The starting design is a 113-residue nanobody that sits with all three CDR loops against its target, ribosomal RNA small subunit methyltransferase G from Rhodobacterales. Every structure and change in binding described here is a computational prediction, unconfirmed by measurement.

Target: MTTTRDLAGLDLSPVTLERLDALDSLVRRWTEKINLISPATVPDLWTRHILDSAQLWPLSPVGAKAWADLGAGGGFPGLVIAILATEAGSPKVTLIESDGRKCAFLRTAVRELGLSALILDQRVETAPPQAADVVSARALAPLATLLPFVARHLAPGGTALLPKGRDHAAELDAARTAGWRFEVEAVPSRTDPAARILRLTGLAHG

Starting binder: QVQLQESGGGLVQAGGSLRLSCAASGNIFSTYTMGWYRQAPGKEREFVAAIFYGGSANYADSVKGRFTISRDNAKNTVYLQMNSLKPEDTAVYYCASGGNLYWGQGTQVTVSS

Folding the sequences together gives this model.
């Protein structure tokens, strides 16, 4: 175990910290060959990706049983959530990703880190609806375009946790103009003062 | 270190009321979702209520209209007001944080008929 970095105030076991360190190393090795993360973020991978993902965990509903991460990409937030879920014993985590090379990475990470997460190598718009208590997605699409995918995979009464950048207010306005209804709390991000994690509930399209 | 400590449990007659408290310490941030679970003998732990840091709450159907969750961020404390108690509410009540990583040790609530 080699790190004592900021973990969004989480007090994690040594095994879980080792899994996060191993994830950091895996992403650094694989992103040289396939574009898992932006090259500009590699020097600060922990803050830009691991912490940025882990901060969703305290915001999740108590007692969630299923979590779907849409467009899992290089595993953020999905693999970080799966690591935390393994320590907690719940929820079951499903990572949906359509790129075959990224799925190969995700499967390698699940195997090497000893996670029980499921990888669905399918497009978010056609994968079987997950009926998840929590849906997450980072950098997949603008909010108005993203919400049909979120709604597809979200259980009734479920919560969406959607990291968004400085344009989050405009994206919320655009989603409402497109006919989406929801309650929202815009949580300040620990990694960027201009960013928010959008916590959406009551999602419906009118 | 996050530590959760429940209090306020006890014996009460059916139709009565109790107020449970959960004091959070350590590195709890005000942005945590907090909630209550309960476990009756021989049964699985079940969700009771949760409250987001902004104040929105949700409840299990079995307690809606009878139980109210609230939080005092200045005191790092979450409350469960339990009214119109029934014998089936008898259980150990556990405080929990969002993500299910932190749990209290539980407080016994016993509702006699």
């Amino acid at each position: 175990m080699t790190t004592t970095r900021d973990l969004a105030g989480l007090d994690l076991s040594p095994v879980t910290l080792e899994r996060l360190d191993a994830l950091d190393s895996l992403v650094r090795r694989w992103t040289e060959k396939i574009n898992l993360i932006s090259p500009a973020t590699v020097p600060d991978l922990w803050t830009r990706h691991i912490l940025d993902s882990a901060q969703l965990w305290p915001l999740s509903p108590v007692g969630a049983k299923a979590w779907a991460d849409l467009g899992a990409g290089g595993g953020f937030p999905g693999l970080v959530i799966a690591i935390l879920a393994t320590e907690a014993g719940s929820p079951k985590v499903t990572l949906i990703e359509s790129d075959g090379r990224k799925c190969a990475f995700l499967r390698t990470a699940v195997r090497e880190l000893g996670l029980s997460a499921l990888i669905l190598d399918q497009r978010v718009e056609t994968a079987p609806p997950q009926a998840a208590d929590v849906v997450s997605a980072r950098a997949l699409a603008p909010l108005a375009t993203l919400l049909p995918f979120v709604a597809r995979h979200l259980a009734p009464g479920g919560t969406a946790l959607l990291p968004k950048g400085r344009d989050h207010a405009a994206e919320l306005d655009a989603a409402r103009t497109a006919g989406w209804r929801f309650e929202v709390e815009a949580v300040p991000s620990r990694t960027d003062p201009a960013a928010r994690i959008l916590r959406l509930t009551g999602l419906a399209h009118g | 270190q996050v530590q959760l400590q429940e209090s306020g449990g006890g014996l009460v007659q059916a139709g009565g009321s109790l107020r449970l408290s959960c004091a959070a310490s350590g590195n709890i941030f005000s942005t945590y979702t907090m909630g209550w679970y309960r476990q009756a003998p021989g049964k699985e732990r079940e969700f009771v209520a949760a409250i987001f840091y902004g104040g929105s709450a949700n409840y299990a159907d079995s307690v809606k209209g009878r139980f109210t969750i609230s939080r005092d961020n200045a005191k790092n404390t979450v409350y469960l007001q339990m009214n119109s108690l029934k014998p089936e509410d008898t259980a150990v009540y556990y405080c929990a944080s969002g993500g299910n990583l932190y749990w209290g040790q539980g407080t016994q609530v016993t509702v006699s008929s």

Residues are numbered sequentially along each chain, without an antibody numbering scheme. In CDR1, Tyr32 rests on the target's Leu10 and Pro58, while Thr33 hydrogen-bonds to the backbone of Pro58 and Leu59. Framework Tyr37 meets target Val62 and Gly63. CDR2 lies on the strand residues Glu185, Val187 and Arg199, and CDR3 reaches Asp11, Trp57, Ser60 and Glu87 to Ser90. Each round mutates the parent sequence, the best design so far.

## Round 1: G35Q/G99I

Q: Is predicted binding better after G35Q/G99I, or not?

A: Not. It's worse. In the parent, Gly35 grazes target Val62, and the backbone of Gly99 hydrogen-bonds to target Trp57 and Ser60. The variant cannot be placed reliably on the target. Glycine permits a close approach, so either new side chain might obstruct it. The parent stays.

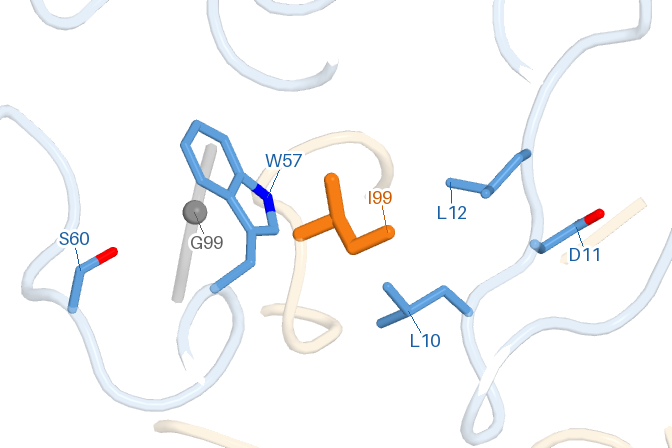
G99I near target Trp57 and Ser60, with the old side chain gray, the new one orange and target residues blue. Throughout, dashed lines are the polar contacts of just the one model drawn; a bond that most other predictions lack is treated as absent in the text.

## Round 2: Y32F/L101F

Q: In which direction does Y32F/L101F push predicted binding?

A: Upward. Phe32 keeps the tyrosine's contacts with target Leu10 and Pro58. Phe101 keeps the leucine's contacts with target Trp57, Glu87 and Ala88, and also reaches Leu10, Leu12 and Leu84. The larger ring plausibly fills this mostly hydrophobic pocket better, though neither mutation is tested alone. The gain comes despite lost backbone hydrogen bonds from binder Gly54 to Glu185 and from Gly99 to Trp57. Both mutations carry forward.

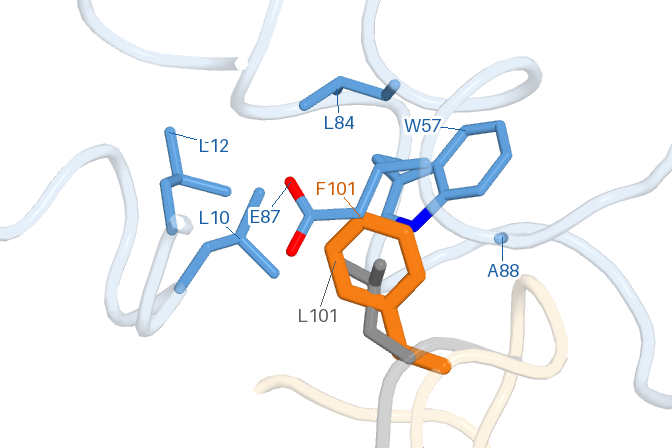
L101F among target Leu10, Leu12, Trp57, Leu84, Glu87 and Ala88.

## Round 3: T31Y/F52W/Y53F/G99S

Q: Say we engineer T31Y/F52W/Y53F/G99S into the binder. Is a gain, a loss or no real change predicted?

A: A large loss. The parent's Phe52 and Tyr53 lie against target Leu59 and Val187, with Phe52 also on Glu185 and Arg199. Thr31 touches the target only lightly, and Gly99 bonds to Ser60. The variant has no dependable binding position. Added bulk at 31, 52 or 99 could be responsible, but the effects cannot be separated. The parent is kept.

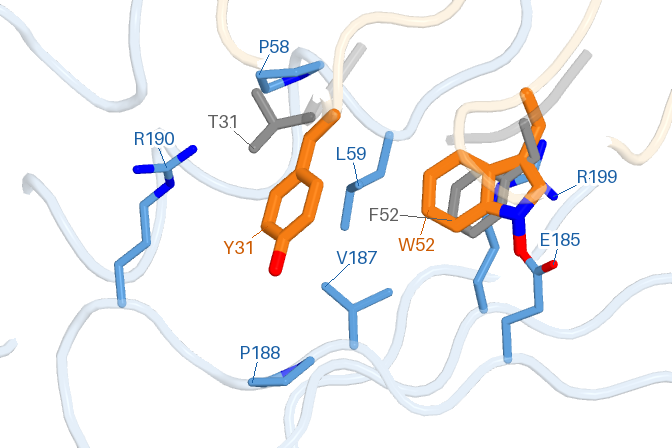
F52W and T31Y with target Pro58, Leu59, Glu185, Val187 and Arg199.

## Round 4: T31R

Q: What happens to computed affinity when T31R is introduced?

A: It rises sharply. Thr31 only brushes target Ala8, Pro58 and Leu59, whereas Arg31 hydrogen-bonds to the backbone of target Pro188. Binder Gly99 also regains its bond to Trp57. Arginine's long reach and hydrogen-bond donors seem to outweigh any repulsion from the target's nearby Arg190. T31R joins the parent sequence.

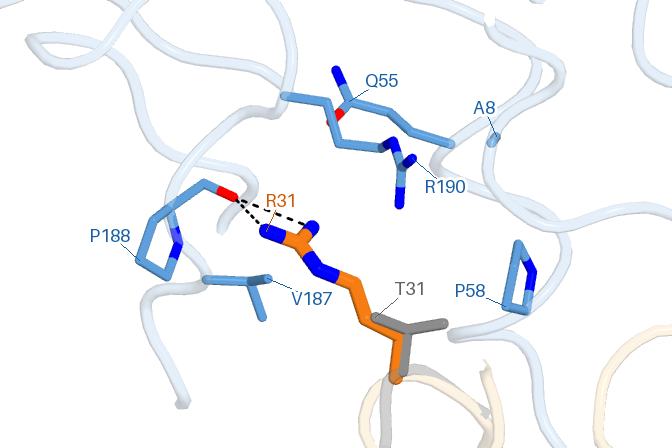
T31R with target Pro58, Val187, Pro188 and Arg190.

## Round 5: N27G/I28T/F52Y/N58D

Q: Is modelled binding enhanced in the N27G/I28T/F52Y/N58D variant?

A: Yes, enhanced. Binder positions 27 and 58 make no stable contact before or after, and Thr28 gives up the isoleucine's faint touch on target Gly9. Tyr52 keeps only Arg199 among the phenylalanine's partners. Elsewhere, binder Tyr53 gains contact with Pro188 and Ser56 hydrogen-bonds to Arg199, while Tyr37 no longer rests on Gly63. A resettled CDR2 may explain the gain, but no single mutation can be credited. All four carry forward.

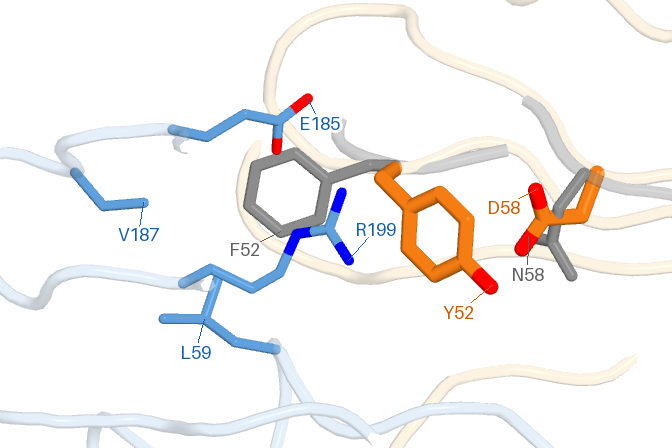
F52Y and N58D with target Leu59, Glu185, Val187 and Arg199.

## Round 6: F101R

Q: Should I expect F101R to leave binding intact, or change it?

A: Expect a change for the worse. Arg101 forms a salt bridge with target Glu87 and a hydrogen bond to the backbone of Asp11, but gives up the ring's fit against Leu10, Leu12, Trp57 and Leu84. The new polar contacts apparently cannot repay the lost hydrophobic burial. Phe101 stays.

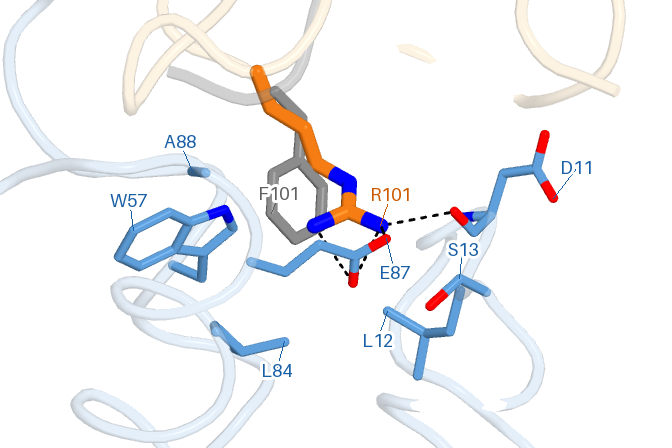
F101R with target Asp11, Leu12, Trp57, Leu84 and Glu87.

## Round 7: Y102F

Q: Is computed binding better after Y102F, or not?

A: No, it's worse. Tyr102 hydrogen-bonds to the backbone of target Asp11, while Phe102 merely leans against that residue. The two side chains differ only by a hydroxyl, which suggests that this group supplies a useful bond. Tyr102 is retained.

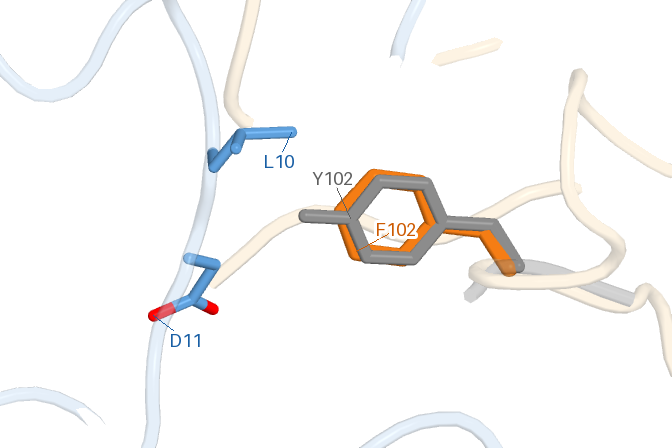
Y102F beside target Leu10 and Asp11.

## Round 8: R31D/G35M/Y52V/G98Y

Q: Which way does R31D/G35M/Y52V/G98Y move predicted binding?

A: Steeply downward, and no convincing complex emerges. The mutations remove the arginine that bonds to target Pro188 and the ring that rests on Arg199. They also add bulk where binder Gly35 skims Val62 and Gly98 skims Trp57, Pro58 and Ser60 to Val62. Lost contacts and crowding are both plausible causes. The parent stands.

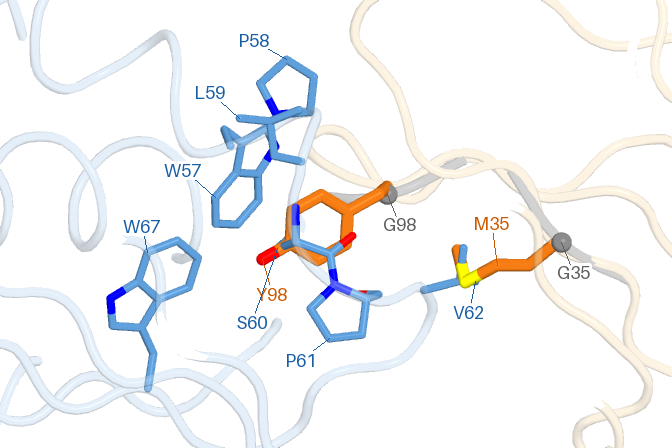
G98Y and G35M, laid onto the parent's pose, near target Trp57, Pro58, Ser60, Pro61 and Val62.

## Round 9: R31W/F32E/S97M/F101L

Q: Suppose we build in R31W/F32E/S97M/F101L. Is the prediction gain, loss or no real change?

A: A heavy loss, with the binder's placement left uncertain. Beyond replacing Arg31, the variant puts a charge where Phe32 covers target Gly9, Leu10 and Pro58. It also enlarges Ser97 beside target Val62 and shrinks the pocket-filling Phe101. Glutamate seems ill suited to that nonpolar patch, but its share of the loss is unknown. None is kept.

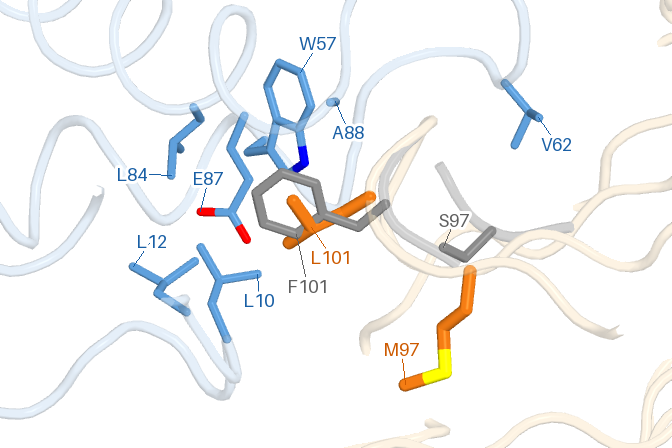
F101L and S97M with target Leu10, Leu12, Trp57, Val62 and Leu84.

## Round 10: R31E/Y52T/G55H/G98F

Q: How does modelled affinity respond to R31E/Y52T/G55H/G98F?

A: It falls a long way, and the variant finds no well-defined position. Glu31 might be expected to attract target Arg190, but it cannot donate arginine's hydrogen bond to Pro188. Thr52 lacks the ring that meets Arg199, while His55 and Phe98 replace glycines lying close to target Glu185 and Pro58, respectively. Any of these could contribute. The parent is unchanged.

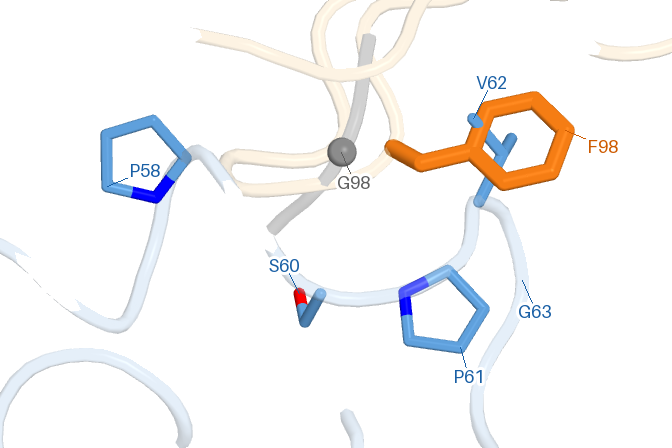
G98F, laid onto the parent's pose, near target Pro58, Ser60, Pro61 and Val62.

## Round 11: G35P

Q: Does G35P enhance predicted binding?

A: No, it greatly diminishes it, leaving no reliable pose. Gly35 has only slight contact with target Val62, too little to explain so large an effect. Proline adds bulk, restricts the backbone and removes an amide hydrogen, so it may crowd the interface or distort the binder's own strand. Gly35 stays.

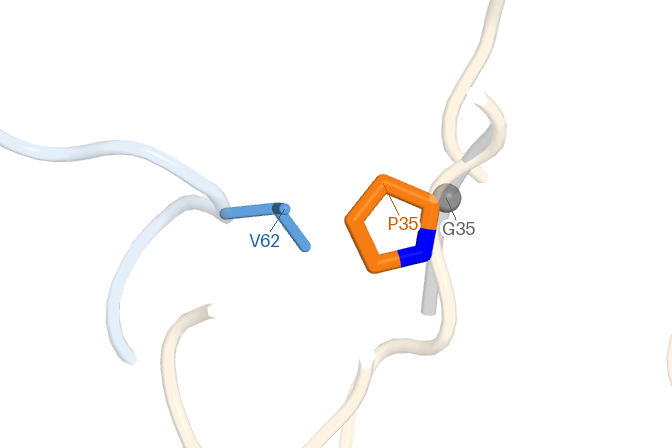
G35P, laid onto the parent's pose, beside target Val62.

## Round 12: G99R

Q: Should I expect binding to survive G99R unchanged?

A: No, expect it to be much worse. Gly99 uses its backbone to hydrogen-bond with target Trp57 and Ser60, and with arginine there the complex is no longer modelled with confidence. This close approach probably leaves no room for a side chain, which also fits the losses in variants carrying isoleucine or serine here. Gly99 stays.

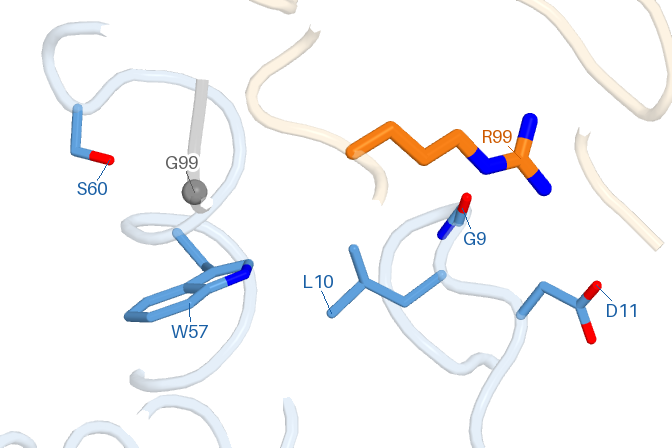
G99R, laid onto the parent's pose, near target Leu10, Asp11, Trp57 and Ser60.

## Round 13: R31G/Y53L

Q: Is binding predicted to be better after R31G/Y53L, or not?

A: Not. It's far worse. Gly31 loses the bond to target Pro188 and only grazes Pro58 and Leu59. Leu53 keeps Val187, trades Pro188 for Leu59 and gains a backbone hydrogen bond to Glu185. Binder Thr33 and Ser56 lose bonds to Ser60 and Glu185, respectively. Round 4 makes the missing arginine a likely cause, though Leu53 may contribute. The parent is kept.

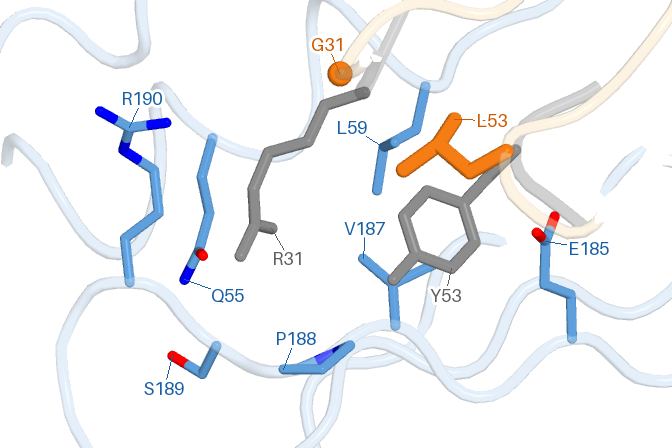
Y53L and R31G with target Leu59, Glu185, Val187, Pro188 and Arg190.

## Round 14: Y53S/G98L/G99S/F101L

Q: In which direction does Y53S/G98L/G99S/F101L push computed binding?

A: Sharply downward, with no trustworthy fit to the target. The variant removes the Tyr53 ring from target Val187 and Pro188, and the Phe101 ring from its pocket, while adding side chains to both CDR3 glycines. It plausibly loses packing in some places and crowds others. All four mutations are dropped.

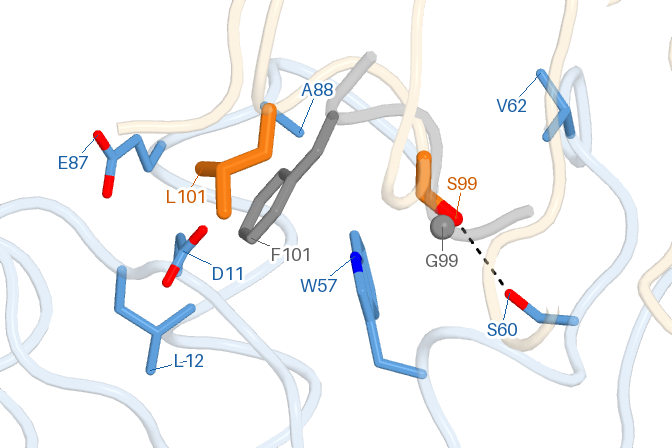
F101L and G99S with target Leu12, Trp57, Ser60, Glu87 and Ala88.

## Round 15: S97T

Q: Say we engineer in S97T. Is a gain, a loss or no real change predicted?

A: No real change. Like serine, Thr97 makes only glancing contact with target Val62. The extra methyl group appears to be tolerated without adding anything useful, so the parent keeps Ser97.

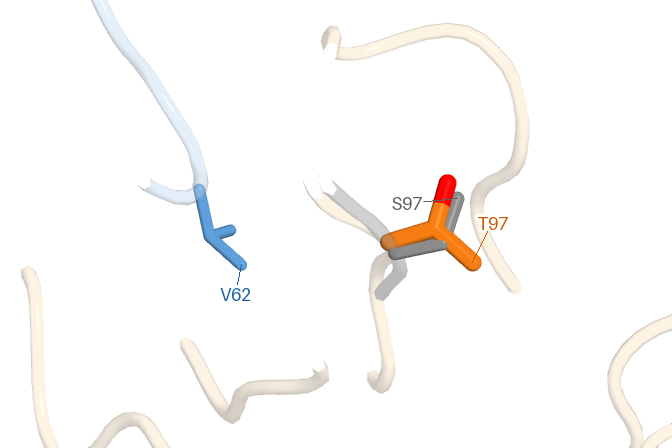
S97T beside target Val62.

## Round 16: G54R/G98Y

Q: What happens to predicted affinity when G54R/G98Y is introduced?

A: It drops steeply, and the binder cannot be positioned with confidence. In the parent, the backbone of Gly54 hydrogen-bonds to target Glu185, and Gly98 lies close to the stretch from Trp57 to Val62. Arg54 could in principle pair with Glu185, but no benefit shows. Every variant that enlarges Gly98 fares badly, which suggests crowding, although that position is never changed alone. The parent stays.

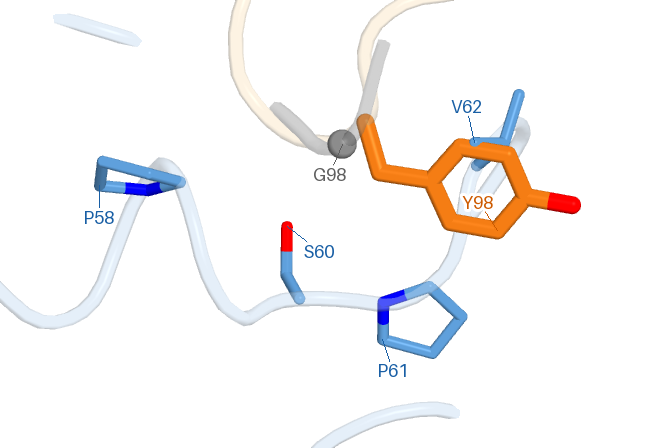
G98Y, laid onto the parent's pose, near target Pro58, Ser60, Pro61 and Val62.

## What this target wants

The best design is the one from round 5, carrying N27G/I28T/T31R/Y32F/F52Y/N58D/L101F. It is predicted to bind far better than the starting nanobody, with a confidently modelled interface.

Final binder: QVQLQESGGGLVQAGGSLRLSCAASGGTFSRFTMGWYRQAPGKEREFVAAIYYGGSADYADSVKGRFTISRDNAKNTVYLQMNSLKPEDTAVYYCASGGNFYWGQGTQVTVSS

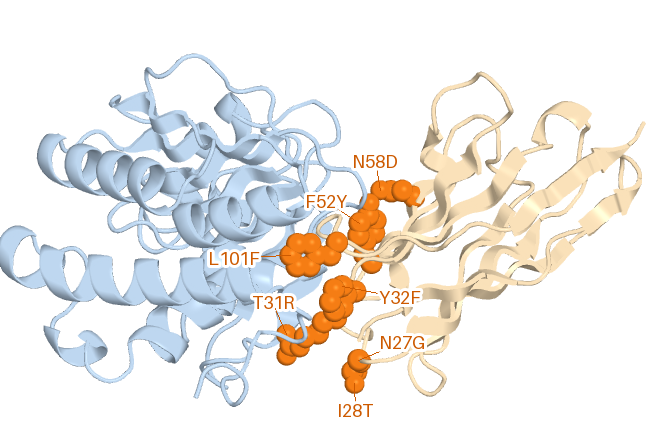
The final complex, with the target pale blue, the binder pale orange and side chains that differ from the start as orange spheres.

The predictions favor arginine at binder position 31, reaching the target's Pro188 backbone, and tyrosine at 102, bonding to the Asp11 backbone. At 101 they favor phenylalanine in the pocket lined by target Leu10, Leu12, Trp57 and Leu84. Single mutations support all three choices.

The favored design also places aromatic rings at 32, 52 and 53, against target Leu10 and Pro58, Arg199, and Val187 and Pro188, respectively. These are changed only in combination, so their individual worth is less certain. Binder Thr33, Tyr37, Ser56 and Asn100 supply further hydrogen bonds but are never varied.

Where the binder lies close to the target's Trp57 to Val62 stretch, the predictions favor staying small: glycine at 99 and 35, probably glycine at 98, and serine or threonine at 97. They argue against adding bulk at those glycines, putting proline at 35, removing the hydroxyl at 102, or trading the hydrophobic fit at 101 for a salt bridge.